Researcher: The target is WDR19 from Protostomia, possibly a single domain of it.

Target sequence: MGETDGMPKDAKYLFRLYMALKQYPEAARTAIIIAREEQNAGQYRNAHDVLFNMYEELRKEGIKVPVDMQNNLMILHSYMLVKQHARKGQHLIAARLLIRVANNISKFPSRKFLSLIAAFISICSP

Starting binder: SIEDLSNDELIERMAETSIEAKNTSSPDERRALIAELERLLRQYKKNGGDLEVQFLMHIIIAILR

Predicted complex (target, then binder):
Amino acid sequence: MGETDGMPKDAKYLFRLYMALKQYPEAARTAIIIAREEQNAGQYRNAHDVLFNMYEELRKEGIKVPVDMQNNLMILHSYMLVKQHARKGQHLIAARLLIRVANNISKFPSRKFLSLIAAFISICSP
Amino acid sequence: SIEDLSNDELIERMAETSIEAKNTSSPDERRALIAELERLLRQYKKNGGDLEVQFLMHIIIAILR
């Protein structure tokens, strides 16, 4: 259960309103905010779906999709694949995807992040 | 105290606590360890910790539950 004082709910309605008014920069900014909030709550599928819906709407209107939105979609999709591989016990595949995602975010994944990946592999192994 | 830990120390604690939660046979102890992971992750987020660490910890917690 997320914040219910209408901040996420208001943002979803605002997104729809901006799309109806064809105010696409505002709609995109709103979608990014919603996705960030969902990502902070650990709801990566919700974050992905919000951005994907915005991506599809922009494409339908022939509007150039912001590069940041495309990058966030690729990262969120990769996170969903990591979760799927982890559930199937395919932890080495999941670990390789995690490293690829980290390289897209930073140039040198920290030693501590790599040690956390090692813990993840241990947790996933029988 | 958890608020005094650096981000690197938080990651070390999360890794250690995750392994402990995997290895315990006590459901009550596992729930307590998962709650501790959630506290550590919240502090890491407050500190502006790396998004890839946050994502991996959400996966780990989901697996441990």

All structures and effects discussed here come from structure prediction rather than measurement, and may not reflect real binding.

What is the binder edit Glu52Pro likely to do to binding?

Modeller: Likely enhance it. Glu52, early in the binder's third helix, lies against the target's Ala102 and Phe113. Proline keeps both and adds Ile105, probably because a compact, uncharged ring suits this nonpolar patch. In the binder's first helix, Asp8 gains a hydrogen bond to the target's Ser110, and Ala15 meets target Leu116. This variant becomes the parent sequence.

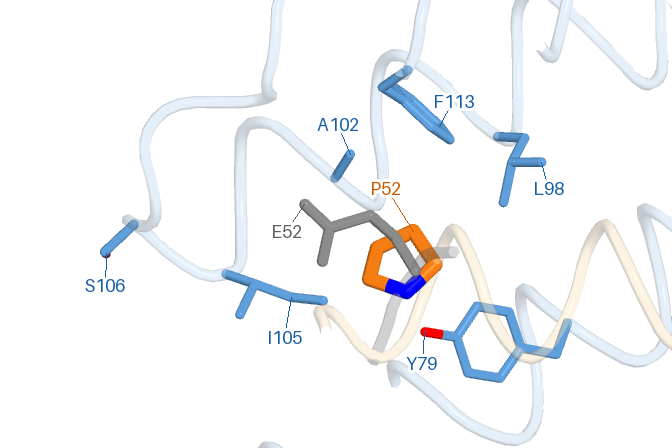
Glu52Pro near target Ala102, Ile105 and Phe113, with the old side chain gray, the new one orange and target residues blue. Throughout, dashed lines are the polar contacts of just the one model drawn; the discussion ignores those that don't recur across predictions.

Researcher: Could Glu12Asp/Ala15Asp boost affinity for the target?

Modeller: No, it likely reduces it. Asp12 preserves the glutamate's salt bridge to target Lys112, and Asp15 adds a hydrogen bond to target Ser115 while staying against Leu116. But the binder's Asp8 loses its hydrogen bond, and its Ile11 leaves Leu116. A carboxylate beside that leucine may be costly, though the two edits can't be separated.

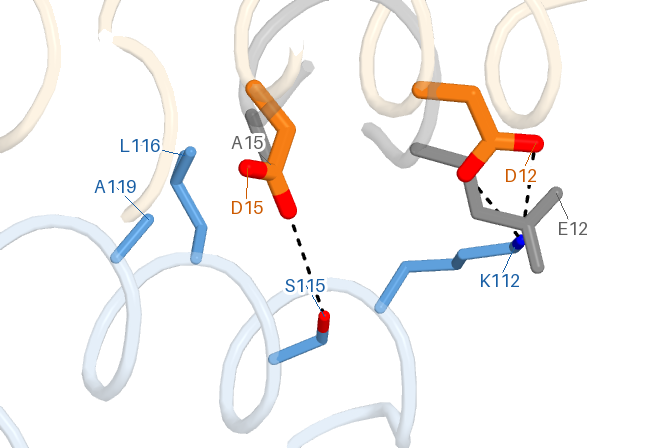
Glu12Asp/Ala15Asp with target Lys112, Ser115 and Leu116.

Researcher: How does Met57Glu fare against the parent sequence?

Modeller: It is predicted to fare far worse. Met57, in the third helix, rests against the target's Leu116, and with glutamate the binder has no reliable placement. Presumably this site needs a nonpolar side chain, since shielding a charge from water is expensive.

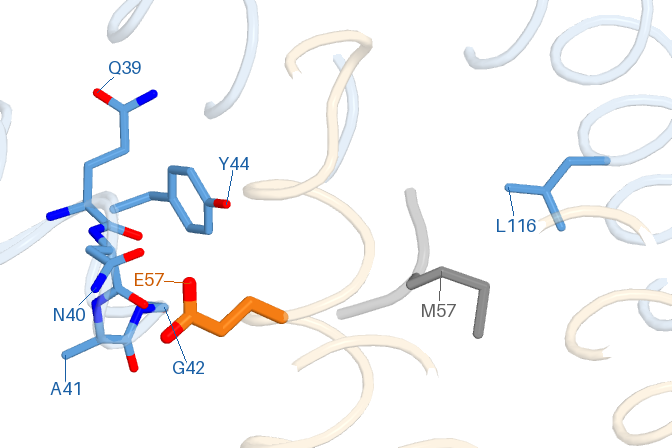
Met57Glu overlaid on the parent's pose, with target Tyr44 and Leu116.

Researcher: Does Lys22His reduce the binder's hold on the target?

Modeller: Yes, the predicted hold is reduced. Lys22, in the first helix, touches the target's Ile123 and hydrogen-bonds to the backbone of Ile123 and Ser125. Histidine retains only the nonpolar contact. It probably lacks the reach and flexibility to serve the carbonyls exposed where that target helix ends.

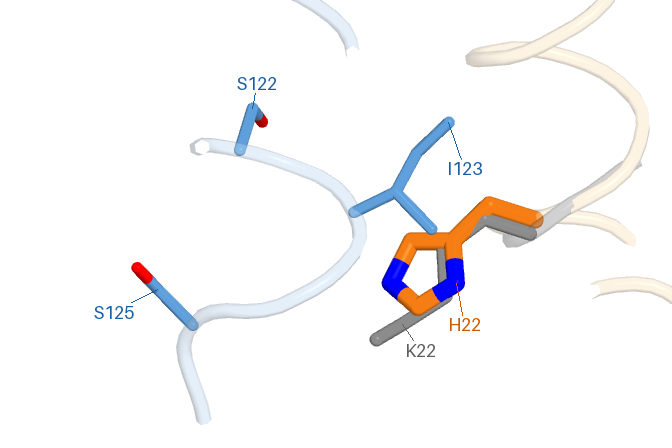
Lys22His beside target Ser122, Ile123 and Ser125.

Researcher: Is Ile19Ala a gain or a loss for binding?

Modeller: A large predicted loss. Ile19, also in the first helix, covers the target's Ala119, whereas alanine makes no lasting contact. The binder's Asp8 also loses its bond to target Ser110, and its His58 leaves target Gly42. With so small a residue on the target side, the binder seemingly has to supply the bulk.

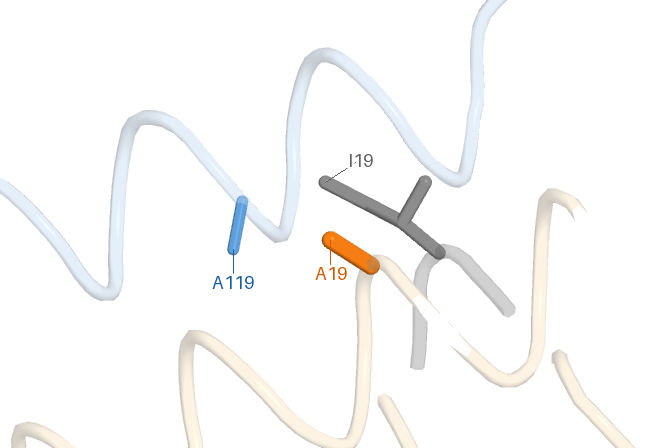
Ile19Ala opposite target Ala119.

Researcher: What's your verdict on Gly48Leu/Ile60Ala: a help, a hindrance or neither?

Modeller: A major predicted hindrance, leaving no dependable binding arrangement. Gly48 sits in a binder loop without a steady partner on the target, while Ile60 lies against the target's Leu116 and Phe120. Alanine could leave a hydrophobic cavity, and leucine could strain a loop that relies on glycine. Either or both may be responsible.

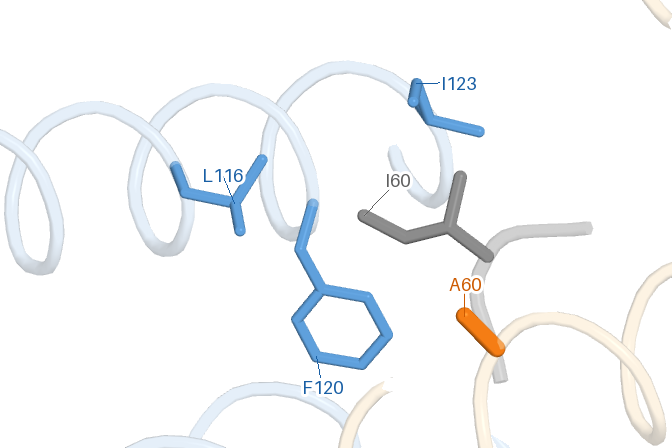
Ile60Ala overlaid on the parent's pose, with target Leu116, Phe120 and Ile123.

Researcher: What is Ile60Met likely to do to binding?

Modeller: Likely very little. Methionine keeps the target's Leu116 and Phe120 and extends to Ala119 and Ile123, which the binder's Leu64 now touches too. Meanwhile the binder's Asp8 and His58 let go of target Ser110 and Gly42. Either sizeable nonpolar side chain appears adequate, and the parent sequence keeps isoleucine.

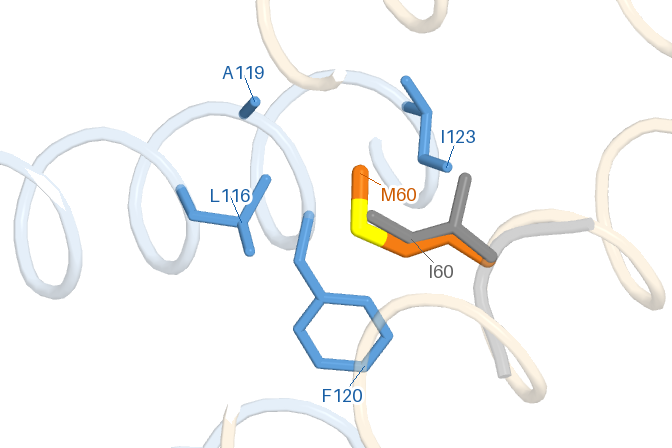
Ile60Met among target Leu116, Ala119, Phe120 and Ile123.

Researcher: Could His58Arg boost binding?

Modeller: No, it likely reduces it sharply. His58, in the third helix, sits against the target's Gly42 and Tyr44, and arginine keeps only Tyr44. That alone hardly explains the drop, since the Ile60Met variant loses the same contact harmlessly. A long, charged side chain may suit this spot less than a compact ring.

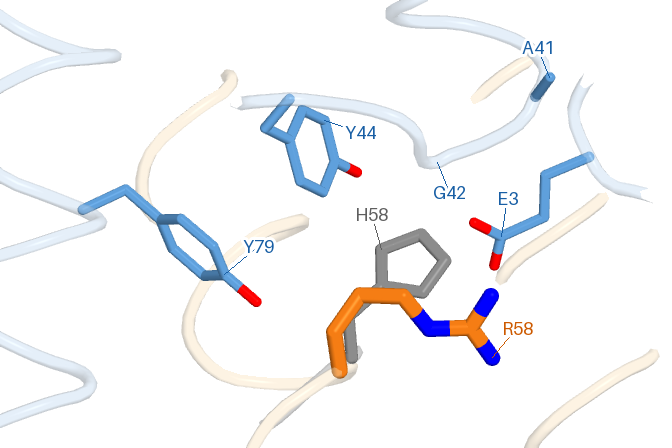
His58Arg near target Gly42 and Tyr44.

Researcher: How does Ile11Gln compare with the parent sequence?

Modeller: It is expected to fare much worse. Ile11 touches the target's Lys112 and Leu116, but glutamine retains only Lys112. The binder's Asp8, Pro52 and His58 lose target Ser110, Ala102 and Gly42, respectively, although its Phe55 and Ile60 pick up target Leu76 and Ile123. A polar amide probably covers Leu116 poorly, letting the interface shift.

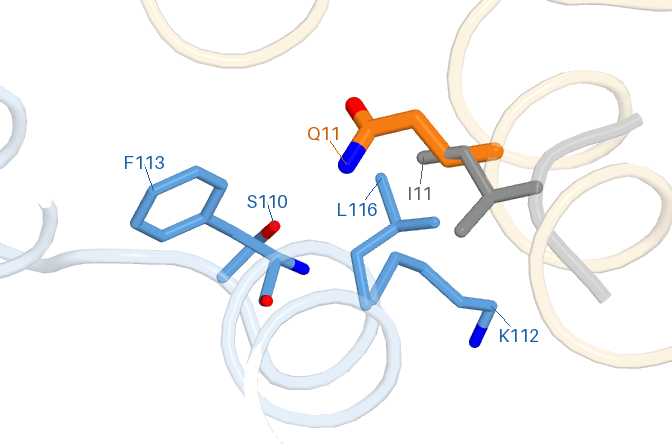
Ile11Gln with target Lys112, Phe113 and Leu116.

Researcher: Does Ile63Tyr weaken the binder's hold?

Modeller: No, the modelled hold becomes firmer. Near the end of the third helix, Ile63 contacts the target's Phe120, while tyrosine lies against Ile123 and Cys124 instead. Its longer, flat side chain seems to cover the end of that target helix better. The edit joins Pro52 in the parent sequence.

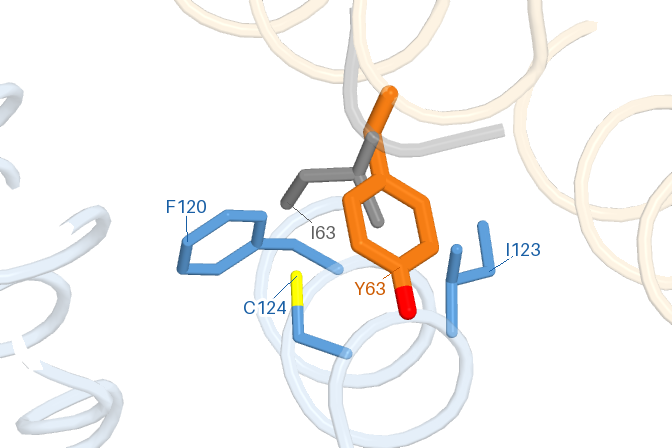
Ile63Tyr with target Phe120, Ile123 and Cys124.

Researcher: Is Ile59Val a gain or a loss?

Modeller: A loss, by the prediction. Ile59 fits against the target's Phe120, whereas valine only grazes Phe120 and Lys83. Valine has the same branching but one carbon fewer, so it probably falls short of a snug fit.

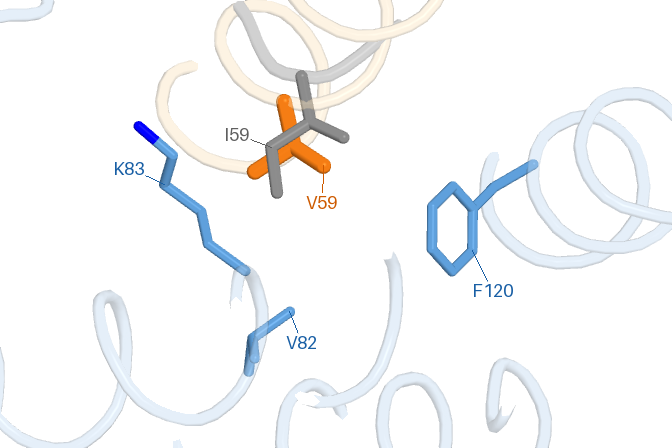
Ile59Val near target Val82, Lys83 and Phe120.

Researcher: Is Leu51Pro/Ala62Asp a help, a hindrance or neither?

Modeller: A predicted help, though the contacts don't explain it. Pro51, like the leucine, only brushes the target's Gln39 and Tyr79, and neither residue at binder position 62 has a stable target contact. Proline might steady the start of the third helix, or aspartate might complement nearby positive charge, but neither is tested alone. Both enter the parent sequence.

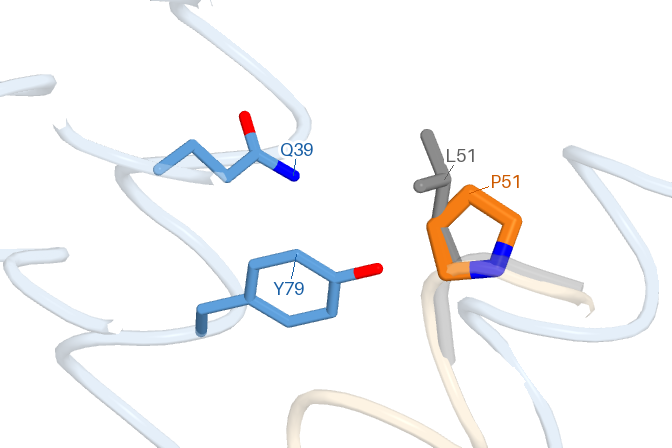
Leu51Pro beside target Gln39 and Tyr79.

Researcher: What is Ala15Arg likely to do?

Modeller: Likely nothing much to binding. Alanine touches only the target's Leu116, while arginine also stretches along Ser115 and Ala119. The binder's Asp62 gains a salt bridge to target Lys83, but its Asp8 loses the bond to Ser110. Arginine's long hydrocarbon stem may let it cover the leucine while keeping its charge away, which aspartate cannot. Ala15 stays.

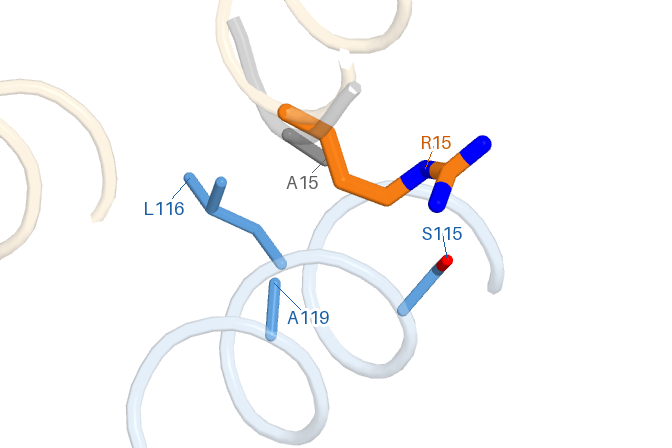
Ala15Arg along target Ser115, Leu116 and Ala119.

Researcher: Could Lys45Ile boost binding?

Modeller: No, binding likely stays level. Lys45, in the second helix, hydrogen-bonds to the backbone of the target's Asn40, and isoleucine simply leans against that residue. The binder's His58 takes up a bond to the Asn40 backbone, and its Asp50 forms one with target Ser106, which may compensate. The parent sequence is unchanged.

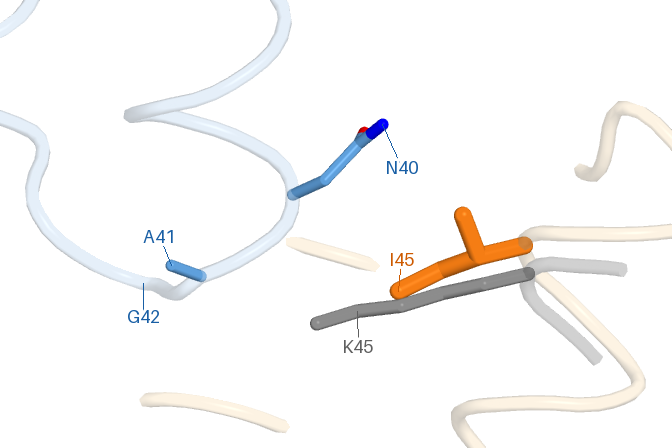
Lys45Ile beside target Asn40, Ala41 and Gly42.

Researcher: How does Ala15Arg/His58Phe fare?

Modeller: About equally with the parent sequence, by prediction, so it isn't adopted. Arg15 makes the same contacts as before. Phe58 keeps the target's Tyr44 and trades Gly42 for Lys83, while the binder loses Asp8's hydrogen bond and one from the Phe55 backbone to Tyr44. Since Ala15Arg alone is neutral, phenylalanine seems tolerated, supporting a preference for a ring at 58.

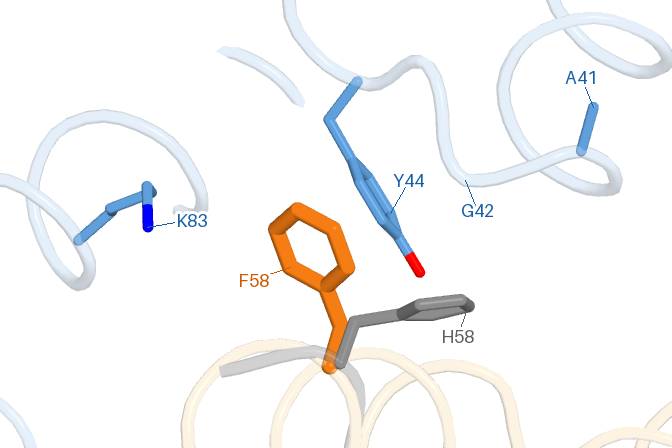
His58Phe with target Gly42, Tyr44 and Lys83.

Researcher: Does Phe55Leu/Tyr63Phe loosen the hold on the target?

Modeller: Yes, it is expected to. Phe55 nestles among the target's Tyr44, Tyr79, Val82 and Leu98. Leucine keeps the tyrosines and adds Ile75, but gives up Val82, Leu98 and the backbone bond to Tyr44. Phe63 keeps target Cys124 and exchanges Ile123 for Ala86 and Arg87. The binder's Lys22 and Asp50 gain hydrogen bonds to the target's Ser122 backbone and Ser106. An underfilled pocket around 55 is plausible, but either edit could contribute.

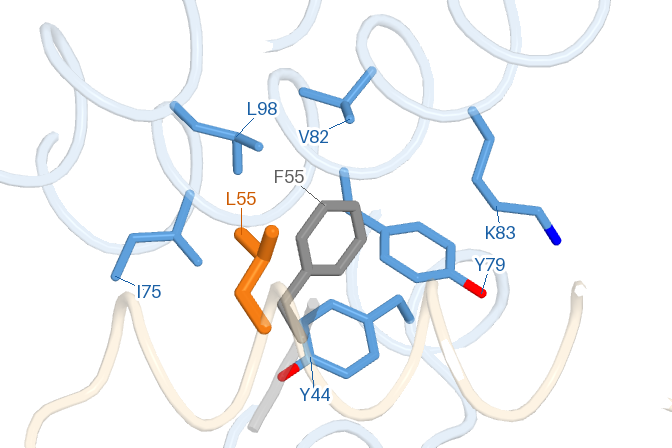
Phe55Leu among target Tyr44, Ile75, Tyr79, Val82 and Leu98.

Researcher: Is Phe55Val a gain or a loss?

Modeller: A predicted loss. Valine still reaches the target's Tyr44, Tyr79 and Leu98, but loses Val82 and the backbone hydrogen bond. The binder's Pro51 and Pro52 meet target Ile75 and its Asp50 bonds to Ser106, while Pro52 leaves target Ile105 and Ile59 leaves target Phe120. This single edit suggests that the pocket needs a large ring to seat the third helix.

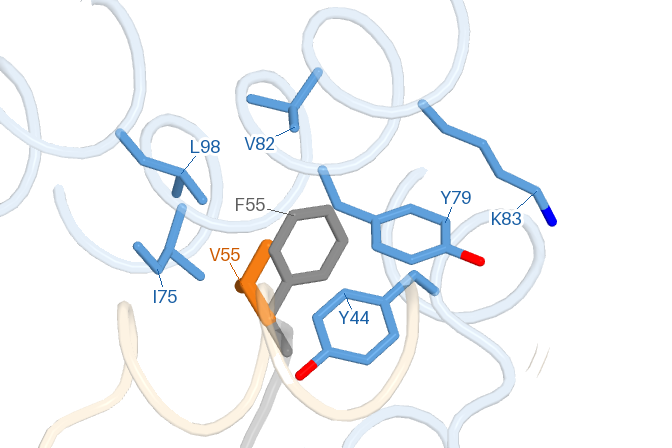
Phe55Val among target Tyr44, Tyr79, Val82 and Leu98.

Researcher: And your verdict on Ile11Phe/Pro52Glu?

Modeller: A severe hindrance in the prediction. Phe11 keeps isoleucine's partners, target Lys112 and Leu116. Glu52 keeps target Ala102 and Phe113 and bonds to the Ser110 backbone, but loses Ile105. The salt bridge to Lys112 passes from the binder's Glu12 to Asp8, which releases Ser110, and Ala15 leaves Leu116. The binder's Asp62 gains a salt bridge to target Lys83, and its Tyr63 a bond to the target's Cys124 backbone. Undoing the earlier favorable proline probably costs something, and phenylalanine may crowd the first helix, but their shares are unknown.

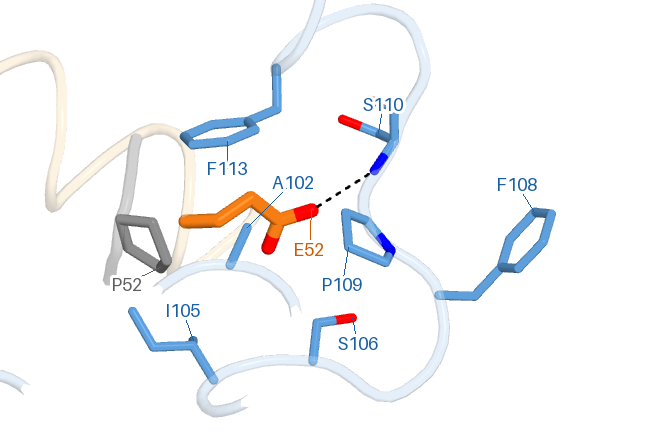
Pro52Glu with target Ala102, Ile105, Ser110 and Phe113.

Researcher: Which design comes out best overall?

Modeller: The one carrying Leu51Pro/Glu52Pro/Ala62Asp/Ile63Tyr. It is predicted to bind far better than the starting binder, with a confidently modelled interface.

Final sequence: SIEDLSNDELIERMAETSIEAKNTSSPDERRALIAELERLLRQYKKNGGDPPVQFLMHIIIDYLR

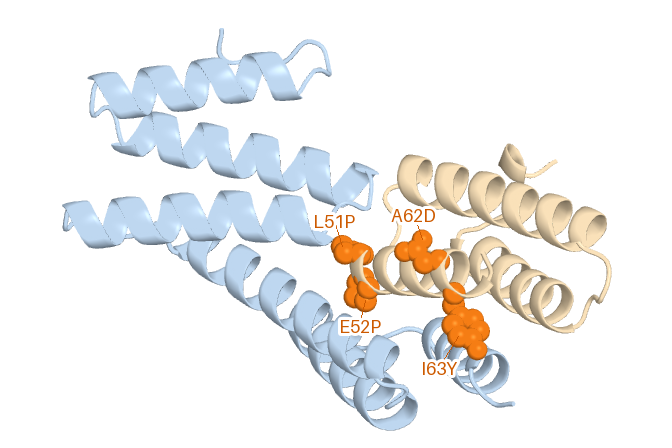
The whole final complex, with the target pale blue, the binder pale orange and side chains that differ from the start as orange spheres.

Researcher: What does this target want from a binder?

Modeller: The predictions favor thorough nonpolar coverage of the target helix running from Lys112 to Cys124. The binder's first helix supplies Ile11 against Leu116 and Ile19 against Ala119. Its third supplies Met57, Ile59 and isoleucine or methionine at 60 around Leu116 and Phe120, alongside the untested Val53 and Leu56.

They also favor rings in the binder: proline at 52 by the target's Ile105 and Phe113, phenylalanine at 55 in the pocket lined by Tyr44 and Tyr79, histidine or phenylalanine at 58, and tyrosine at 63 over Ile123 and Cys124. Pro51 and Asp62 are supported only as a pair. At the edges, binder Lys22 is preferred for reaching the target backbone, and Asp8 and Glu12 flank target Lys112, while position 45 accepts isoleucine and position 15 arginine.

The edits to avoid are those that shrink binder positions 19, 55 or 59, make 11 polar, or put charge at 57 or 58. Extra contacts alone do not ensure better predicted binding, and new hydrogen bonds or salt bridges do not rescue these variants when the nonpolar fit is disturbed.